A small protein domain poses a problem of chemical matching: its partner must cover nonpolar side chains while leaving the charges and backbone groups among them satisfied, either by water or by new polar contacts. Here the target is a LytTR family DNA-binding domain-containing protein from Flavobacteriaceae, and the binder is a nanobody. All structures and outcomes below are computed predictions, with no measured affinity behind them.

Target sequence: MFVRSDRRMIKIDFNAIIYIESYSDYIKIHLANETITTREAISAIEAKLPKEQFIRIHRSYILSIANITSFTHEEITINNKSLPISRSYKKDVLNILEKF

Starting nanobody, numbered sequentially rather than by an antibody scheme: QVQLVESGGGPVEAGGSLRLSCAASGRTSGSFAMAWFRQAPGKEREFLSVLRRLSNRTSIADSVKGRFTMSRDPAKITVYLQMNGLKPEDTAVYYCAAGPFGYGAELRRETGYADWGQGTQVTVSS

Co-folded model of the target and the binder:
């Protein structure tokens, strides 16, 4: 996908994305070696992502499924971080992750 | 790329048991489906079982249900196939396979898997 960052359009490979975080008016797209910042709504970014590769677990977080290491009913571990699954997303997130 | 190495094959008498192992190495992140297939001489590859590593769910083919069991080592990316009550018709090359993503019927087809081991021979004597 392409995103605007620092007055340039930057091409981002879906396979390079680890997770995506909403912070204030920005979206941070975390890659292995860098973070790309863009001014978009997280829901607009979510709509660009392949649904079989990405999962939204929180109003502020979208994760690459391939980079998830474990999960419980309450949290998901990615990149040695444990992130909470928000209540409104829990049923759909657990139903999706059980397929993996 | 994921490297898969099967072990534990060999000759066995009818009625006996074997446990096959498949160790995965390399870039194993995203290899969420691991499966066992077999190929008897002159036949197509036959699906035996699949484990979904993240949810820890398994499925097993009806032809071997009750005799074969798939499991994993929780500490590493290794899966096992426990084979009991072996019959001469179980003689085949047994293959381990890994796929990055997969749903439903594609997990029962060899085309659903990107990475394959070299296979291990199981020979069941009568």
């Amino acid at each position: 996908m392409f995103v605007r960052s620092d007055r340039r359009m930057i091409k981002i490979d879906f396979n390079a994305i680890i997770y995506i975080e909403s912070y204030s008016d920005y979206i941070k797209i975390h890659l292995a070696n860098e973070t790309i910042t863009t001014r978009e709504a997280i829901s607009a970014i979510e709509a660009k992502l392949p649904k079989e590769q990405f999962i939204r677990i929180h109003r502020s977080y979208i994760l690459s499924i391939a980079n998830i290491t474990s999960f419980t009913h309450e949290e998901i571990t990615i990149n040695n971080k444990s992130l909470p699954i928000s209540r409104s997303y829990k049923k759909d997130v657990l139903n999706i992750l059980e397929k993996f | 790329q994921v490297q898969l190495v099967e072990s534990g094959g060999g000759p066995v008498e009818a009625g006996g048991s074997l446990r096959l192992s498949c160790a995965a190495s390399g870039r194993t992140s995203g290899s969420f489906a691991m499966a066992w297939f077999r190929q008897a001489p002159g036949k197509e590859r036959e699906f035996l079982s699949v484990l979904r590593r993240l949810s820890n769910r398994t499925s097993i083919a009806d032809s071997v249900k009750g005799r074969f069991t798939m499991s994993r080592d929780p500490a590493k990316i290794t899966v096992y196939l426990q084979m009991n009550g072996l019959k001469p018709e179980d003689t085949a090359v047994y293959y381990c396979a890994a796929g990055p993503f997969g749903y439903g019927a594609e997990l029962r087809r060899e085309t659903g898997y990107a990475d394959w081991g070299q296979g291990t021979q199981v020979t069941v004597s009568s």

Of the binder's three loops, CDR1 rests Phe32 against target Ile65, Ala66 and Phe100, the chain's terminal residue. CDR2 meets the target through Arg52, Leu54, Ser55 and Arg57, and CDR3 through Phe101 and Tyr103. Each step mutates the best binder so far, called the reference, which is initially this design.

Mutating arginine 57 to tyrosine and phenylalanine 101 to asparagine makes for a worse predicted binder. In the reference, Arg57 forms a salt bridge with target Glu98, and Phe101 lies against target Ile65 and Phe100. The variant cannot be placed reliably; the lost charge, the lost nonpolar contact or both may be responsible.

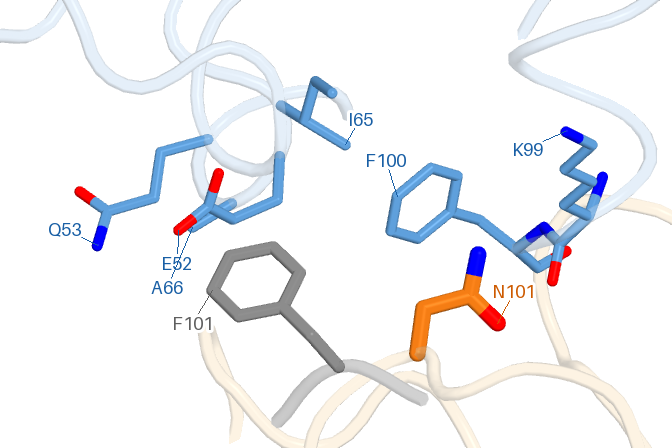
Phenylalanine 101 to asparagine, laid onto the reference pose, with the old side chain gray, the new one orange and target residues, including Ile65, Ala66 and Phe100, blue. Here and below, any dashes link polar atoms that lie close in one sampled model; a bond that most other predictions lack is treated as absent in the text.

Predicted affinity after mutating serine 29 to asparagine turns out about the same. Ser29 grazes target Ala66, and asparagine grazes Ala66 and Asn67. Exchanging small polar groups at the rim appears to matter little, and the reference stands.

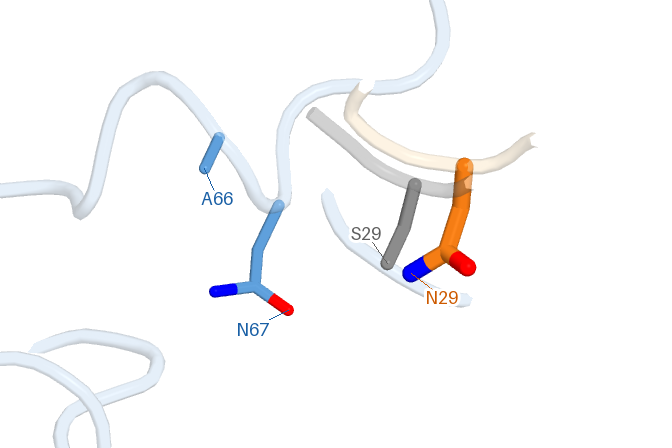
Serine 29 to asparagine, beside target Ala66 and Asn67.

For leucine 54 to asparagine, computed affinity is lower than the reference's. Leu54 nestles against target Ile68, Ser70, Phe71 and Phe100, and shares a backbone hydrogen bond with Phe100. No dependable pose emerges with asparagine, whose amide is similar in size but probably too polar for this largely hydrophobic patch.

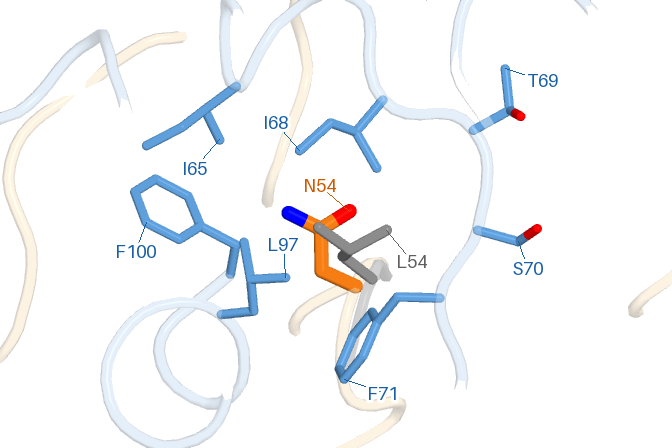
Leucine 54 to asparagine, overlaid on the reference pose near target Ile68, Phe71 and Phe100.

Compared with the reference, the binder carrying leucine 54 to isoleucine and serine 55 to proline shows a predicted loss of affinity. Ser55 hydrogen-bonds to the backbone of target Glu98 and Phe100. Proline has neither a hydroxyl nor a backbone NH and could disrupt that pairing, although the pose is uncertain and isoleucine may contribute.

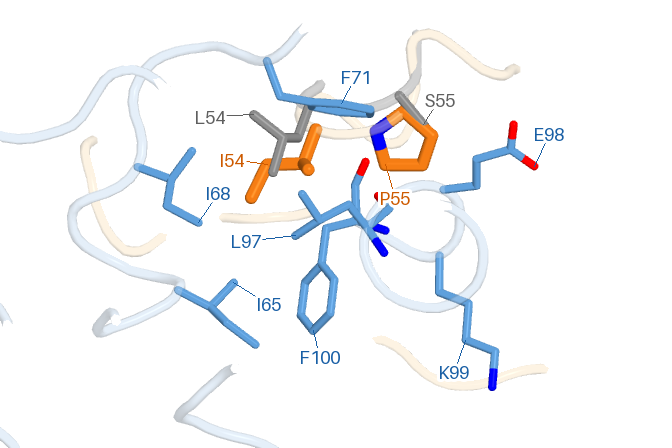
Leucine 54 to isoleucine and serine 55 to proline, overlaid near target Phe71, Glu98 and Phe100.

Changing leucine 54 to glutamate and serine 55 to aspartate gives a worse modelled binder, with no reliable placement. In the reference geometry, one carboxylate would face hydrophobic side chains and the other would approach target Glu98, so desolvation and charge repulsion are both plausible costs.

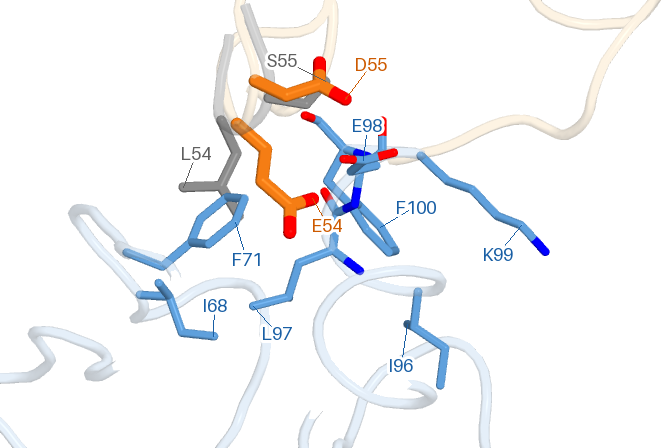
Leucine 54 to glutamate and serine 55 to aspartate, overlaid near target Ile68, Phe71 and Glu98.

Expected affinity following leucine 54 to tyrosine and serine 55 to aspartate comes out lower. The new contacts are unresolved. Tyrosine may be too bulky for the leucine's place, or aspartate may be unable to replace the serine's bonds to the target backbone.

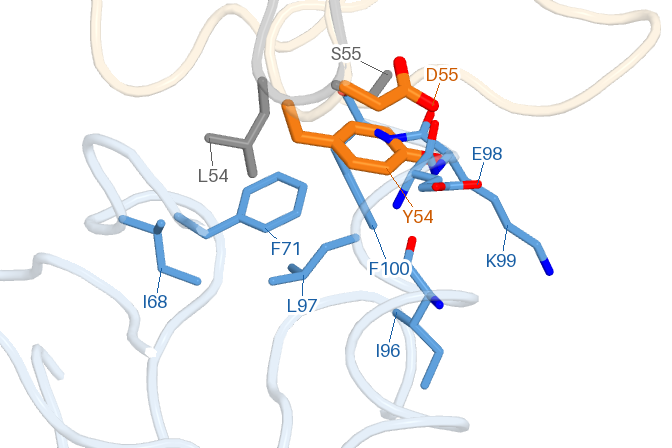
Leucine 54 to tyrosine and serine 55 to aspartate, overlaid near target Phe71, Glu98 and Phe100.

With alanine 33 to proline and asparagine 56 to glycine, predicted affinity is higher, and this variant becomes the reference. Neither position holds a steady contact before or after. Elsewhere, binder Arg53 gains hydrogen bonds to the backbone of target Ile65 and Ile68, while binder Phe32 leaves target Ile65, Ala66 and Phe100. Proline restricts a backbone and glycine frees it, so either or both may resettle the loops.

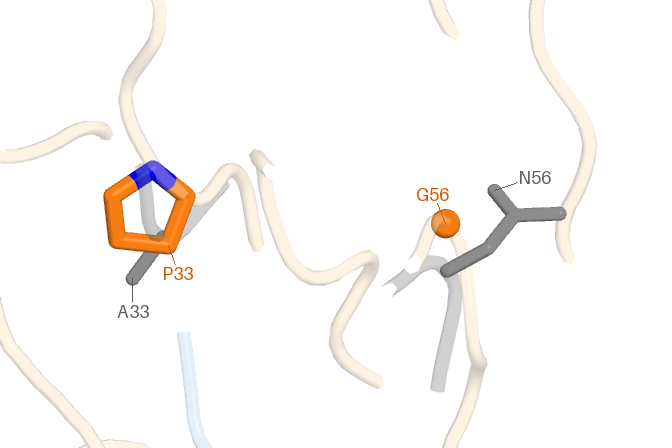
Alanine 33 to proline and asparagine 56 to glycine, with no target residue close enough to draw.

Relative to this reference, the binder carrying arginine 53 to serine and tyrosine 103 to tryptophan shows a large computed loss of affinity and no trustworthy pose. Serine is probably too short to keep the arginine's hydrogen bonds. Tryptophan also enlarges a ring that now rests on target Phe100, and the two effects cannot be separated.

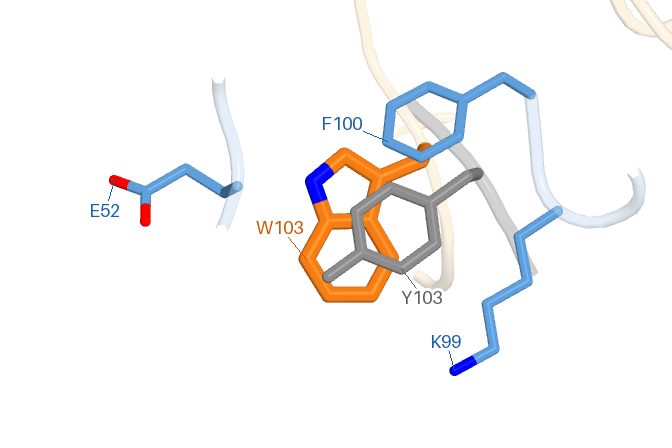
Tyrosine 103 to tryptophan, with target Glu52, Lys99 and Phe100.

Mutating glycine 104 to proline and alanine 114 to aspartate makes for a far better predicted binder, and both mutations are carried forward. Gly104 shares a backbone hydrogen bond with target Lys99; proline instead lays its ring against Lys99 and Phe100. Binder Ser31 gains a hydrogen bond to the backbone of target Thr69, and binder Arg52 gains packing against Lys99 and a bond to its backbone. Added packing and a stiffer CDR3 could explain the result, but position 114, though never in steady contact, may contribute.

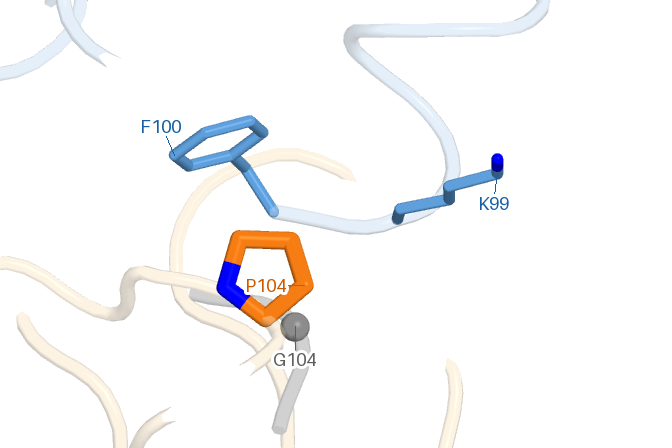
Glycine 104 to proline, with the old binder laid onto the new pose beside target Lys99 and Phe100.

Modelled affinity after mutating alanine 105 to serine is essentially unchanged. Alanine has no steady contact, and serine only brushes target Glu52, apparently too lightly to matter. The reference keeps alanine.

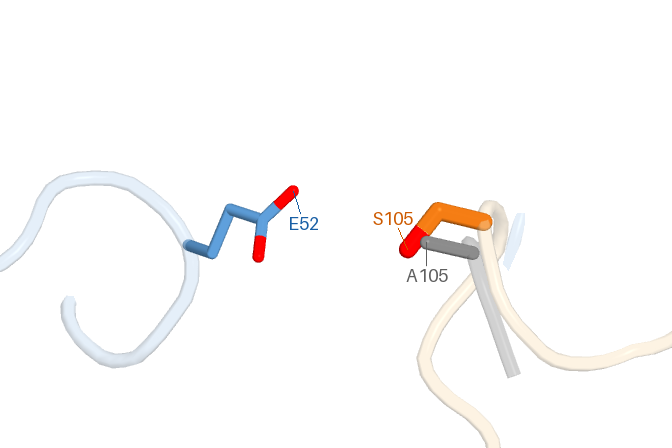
Alanine 105 to serine, near target Glu52.

For serine 31 to tyrosine with arginine 57 to tyrosine, predicted affinity is far lower, and the pose is uncertain. Bulky neutral rings replace both the serine that bonds to target Thr69 and the arginine that pairs with target Glu98. Tyrosine 57 has now appeared in two unfavorable variants, which suggests, without isolating it, a role for the salt bridge.

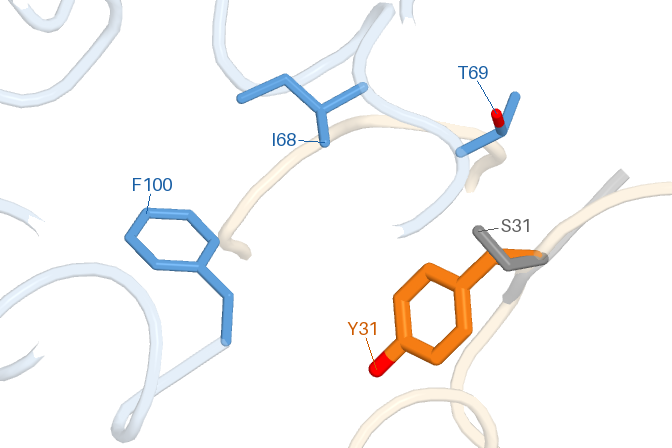
Serine 31 to tyrosine, overlaid near target Ile68, Thr69 and Phe100.

Against the reference, the binder carrying leucine 54 to alanine and glycine 102 to threonine shows a steep predicted loss of affinity and cannot be positioned with confidence. Alanine removes most of a side chain that now contacts target Ile68, Thr69, Phe71 and Phe100. Gly102 only skims Phe100, but threonine there could crowd or strain the loop.

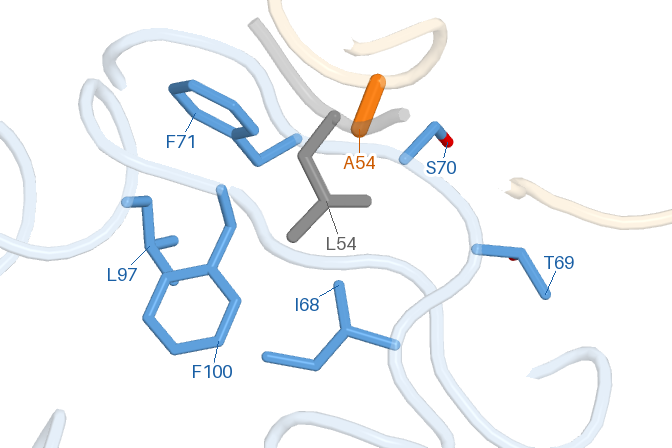
Leucine 54 to alanine, overlaid near target Ile68, Thr69, Phe71 and Phe100.

Changing the binder's proline 100 to arginine yields a better computed binder, which becomes the reference. Neither residue touches the target steadily, so the contacts do not explain the gain.

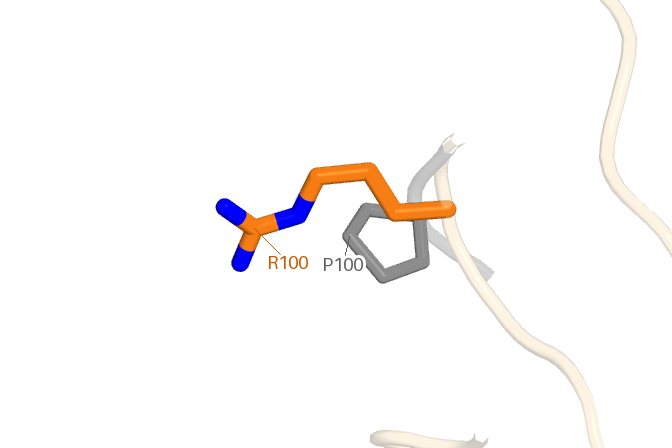
Binder proline 100 to arginine, with no target residue near enough to show.

Predicted affinity following proline 104 to isoleucine and leucine 107 to glutamate turns out far lower, with no settled pose. Isoleucine gives up the ring that fits against target Lys99 and Phe100. Leu107 only just reaches Lys99, and any attraction between glutamate and that lysine seems insufficient to rescue the pair.

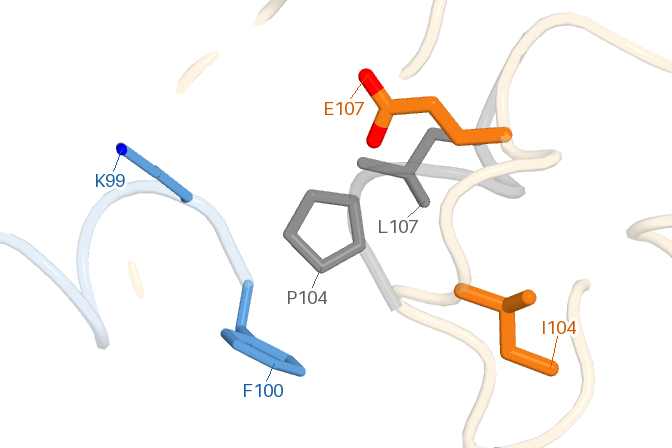
Proline 104 to isoleucine and leucine 107 to glutamate, overlaid near target Lys99 and Phe100.

With leucine 54 to isoleucine and phenylalanine 101 to tryptophan, expected affinity is far below the reference's. Isoleucine retains the backbone bond and contact with target Ile68, Phe71 and Phe100, losing only Thr69. Tryptophan sits against target Ala66, as Phe101 now does. Such similar contacts hardly explain so large a drop; finer differences in shape may matter at either position.

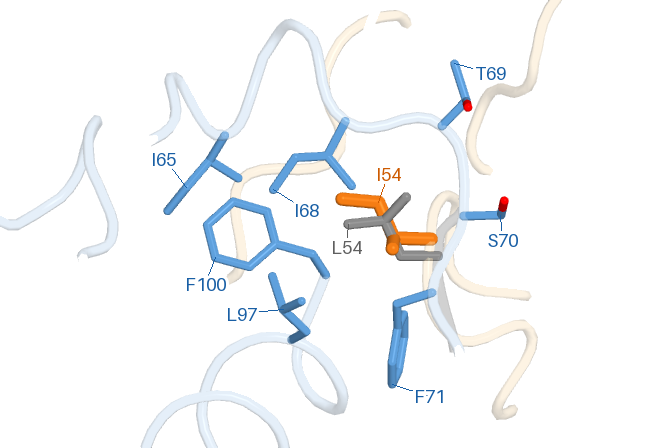
Leucine 54 to isoleucine, among target Ile68, Thr69, Phe71 and Phe100.

Compared with the reference, the binder carrying leucine 54 to glycine and serine 55 to threonine shows a large modelled loss of affinity and no clear binding mode. Glycine would leave the hydrophobic patch uncovered. Threonine keeps a hydroxyl, but its extra methyl might disturb the bonds to target Glu98 and Phe100.

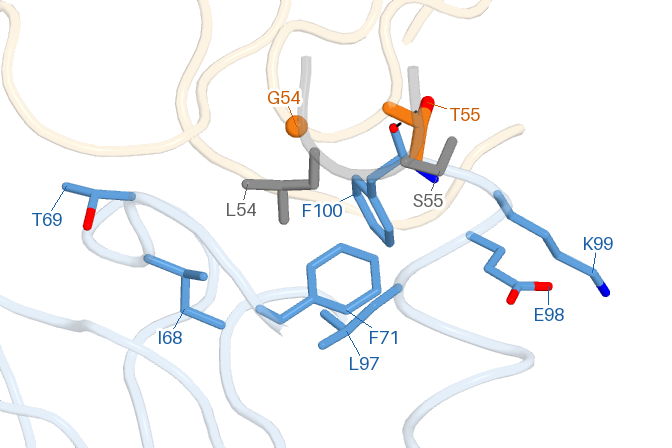
Leucine 54 to glycine and serine 55 to threonine, with target Ile68, Phe71, Glu98 and Phe100.

Mutating arginine 52 to serine and proline 104 to alanine makes for a far worse predicted binder. Both original residues press against target Lys99 and Phe100, and Arg52 also bonds to the Lys99 backbone. The variant's placement is unreliable, but shrinking both side chains probably loosens the hold on the target's terminus.

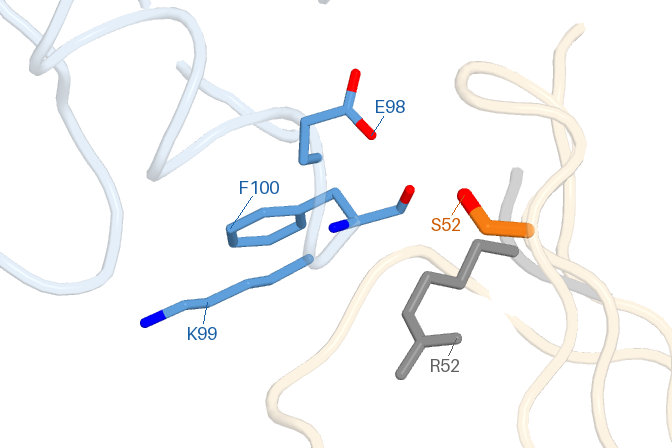
Arginine 52 to serine, overlaid near target Glu98, Lys99 and Phe100.

Computed affinity after mutating proline 104 to tyrosine comes out far lower. Tyrosine keeps contact with target Phe100 but loses Lys99. Elsewhere, binder Arg53 loses its bonds to target Ile65 and Ile68, binder Leu54 trades target Thr69 for Ser70, and binder Ser31 gains backbone bonds with target Ala66 and Ile68. The larger ring appears to shift the binder into a poorer fit.

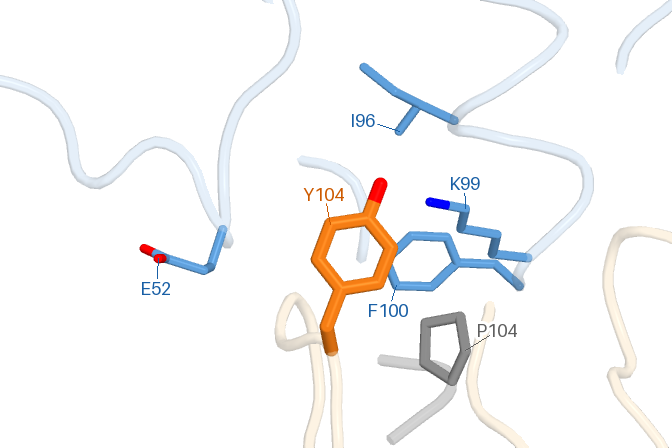
Proline 104 to tyrosine, with the old binder laid onto the new pose near target Lys99 and Phe100.

The best design combines alanine 33 to proline, asparagine 56 to glycine, proline 100 to arginine, glycine 104 to proline and alanine 114 to aspartate. It is predicted to bind far better than the start, with a confidently modelled interface.

Final sequence: QVQLVESGGGPVEAGGSLRLSCAASGRTSGSFPMAWFRQAPGKEREFLSVLRRLSGRTSIADSVKGRFTMSRDPAKITVYLQMNGLKPEDTAVYYCAAGRFGYPAELRRETGYDDWGQGTQVTVSS

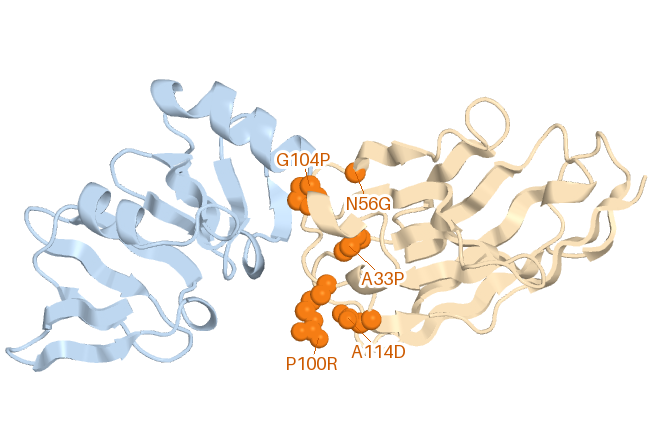
The final complex, with the target pale blue, the binder pale orange and the mutated side chains as orange spheres.

The predictions favor a binder that clasps the target's terminal Glu98, Lys99 and Phe100 while covering the neighboring Ile68 and Phe71. CDR2 carries most of this interface. Position 54 is best served by hydrophobic leucine, although only asparagine is tested there alone. Around it, a small Ser55 and the long Arg52 and Arg53 bond to target backbone, and Arg57 supplies a positive charge opposite Glu98.

In CDR3, the models favor compact, rigid proline at 104, with aromatic Phe101 and Tyr103 against target Ala66 and Phe100, respectively. Away from steady contact, they favor binder Arg100, the Pro33 and Gly56 pair, and Asp114 as tested alongside Pro104. They argue against asparagine at 54 and tyrosine at 104 and, on the weaker evidence of paired mutations, against charging, shrinking or reshaping Leu54, replacing Ser55 or the CDR2 arginines, and enlarging the CDR3 aromatics to tryptophan.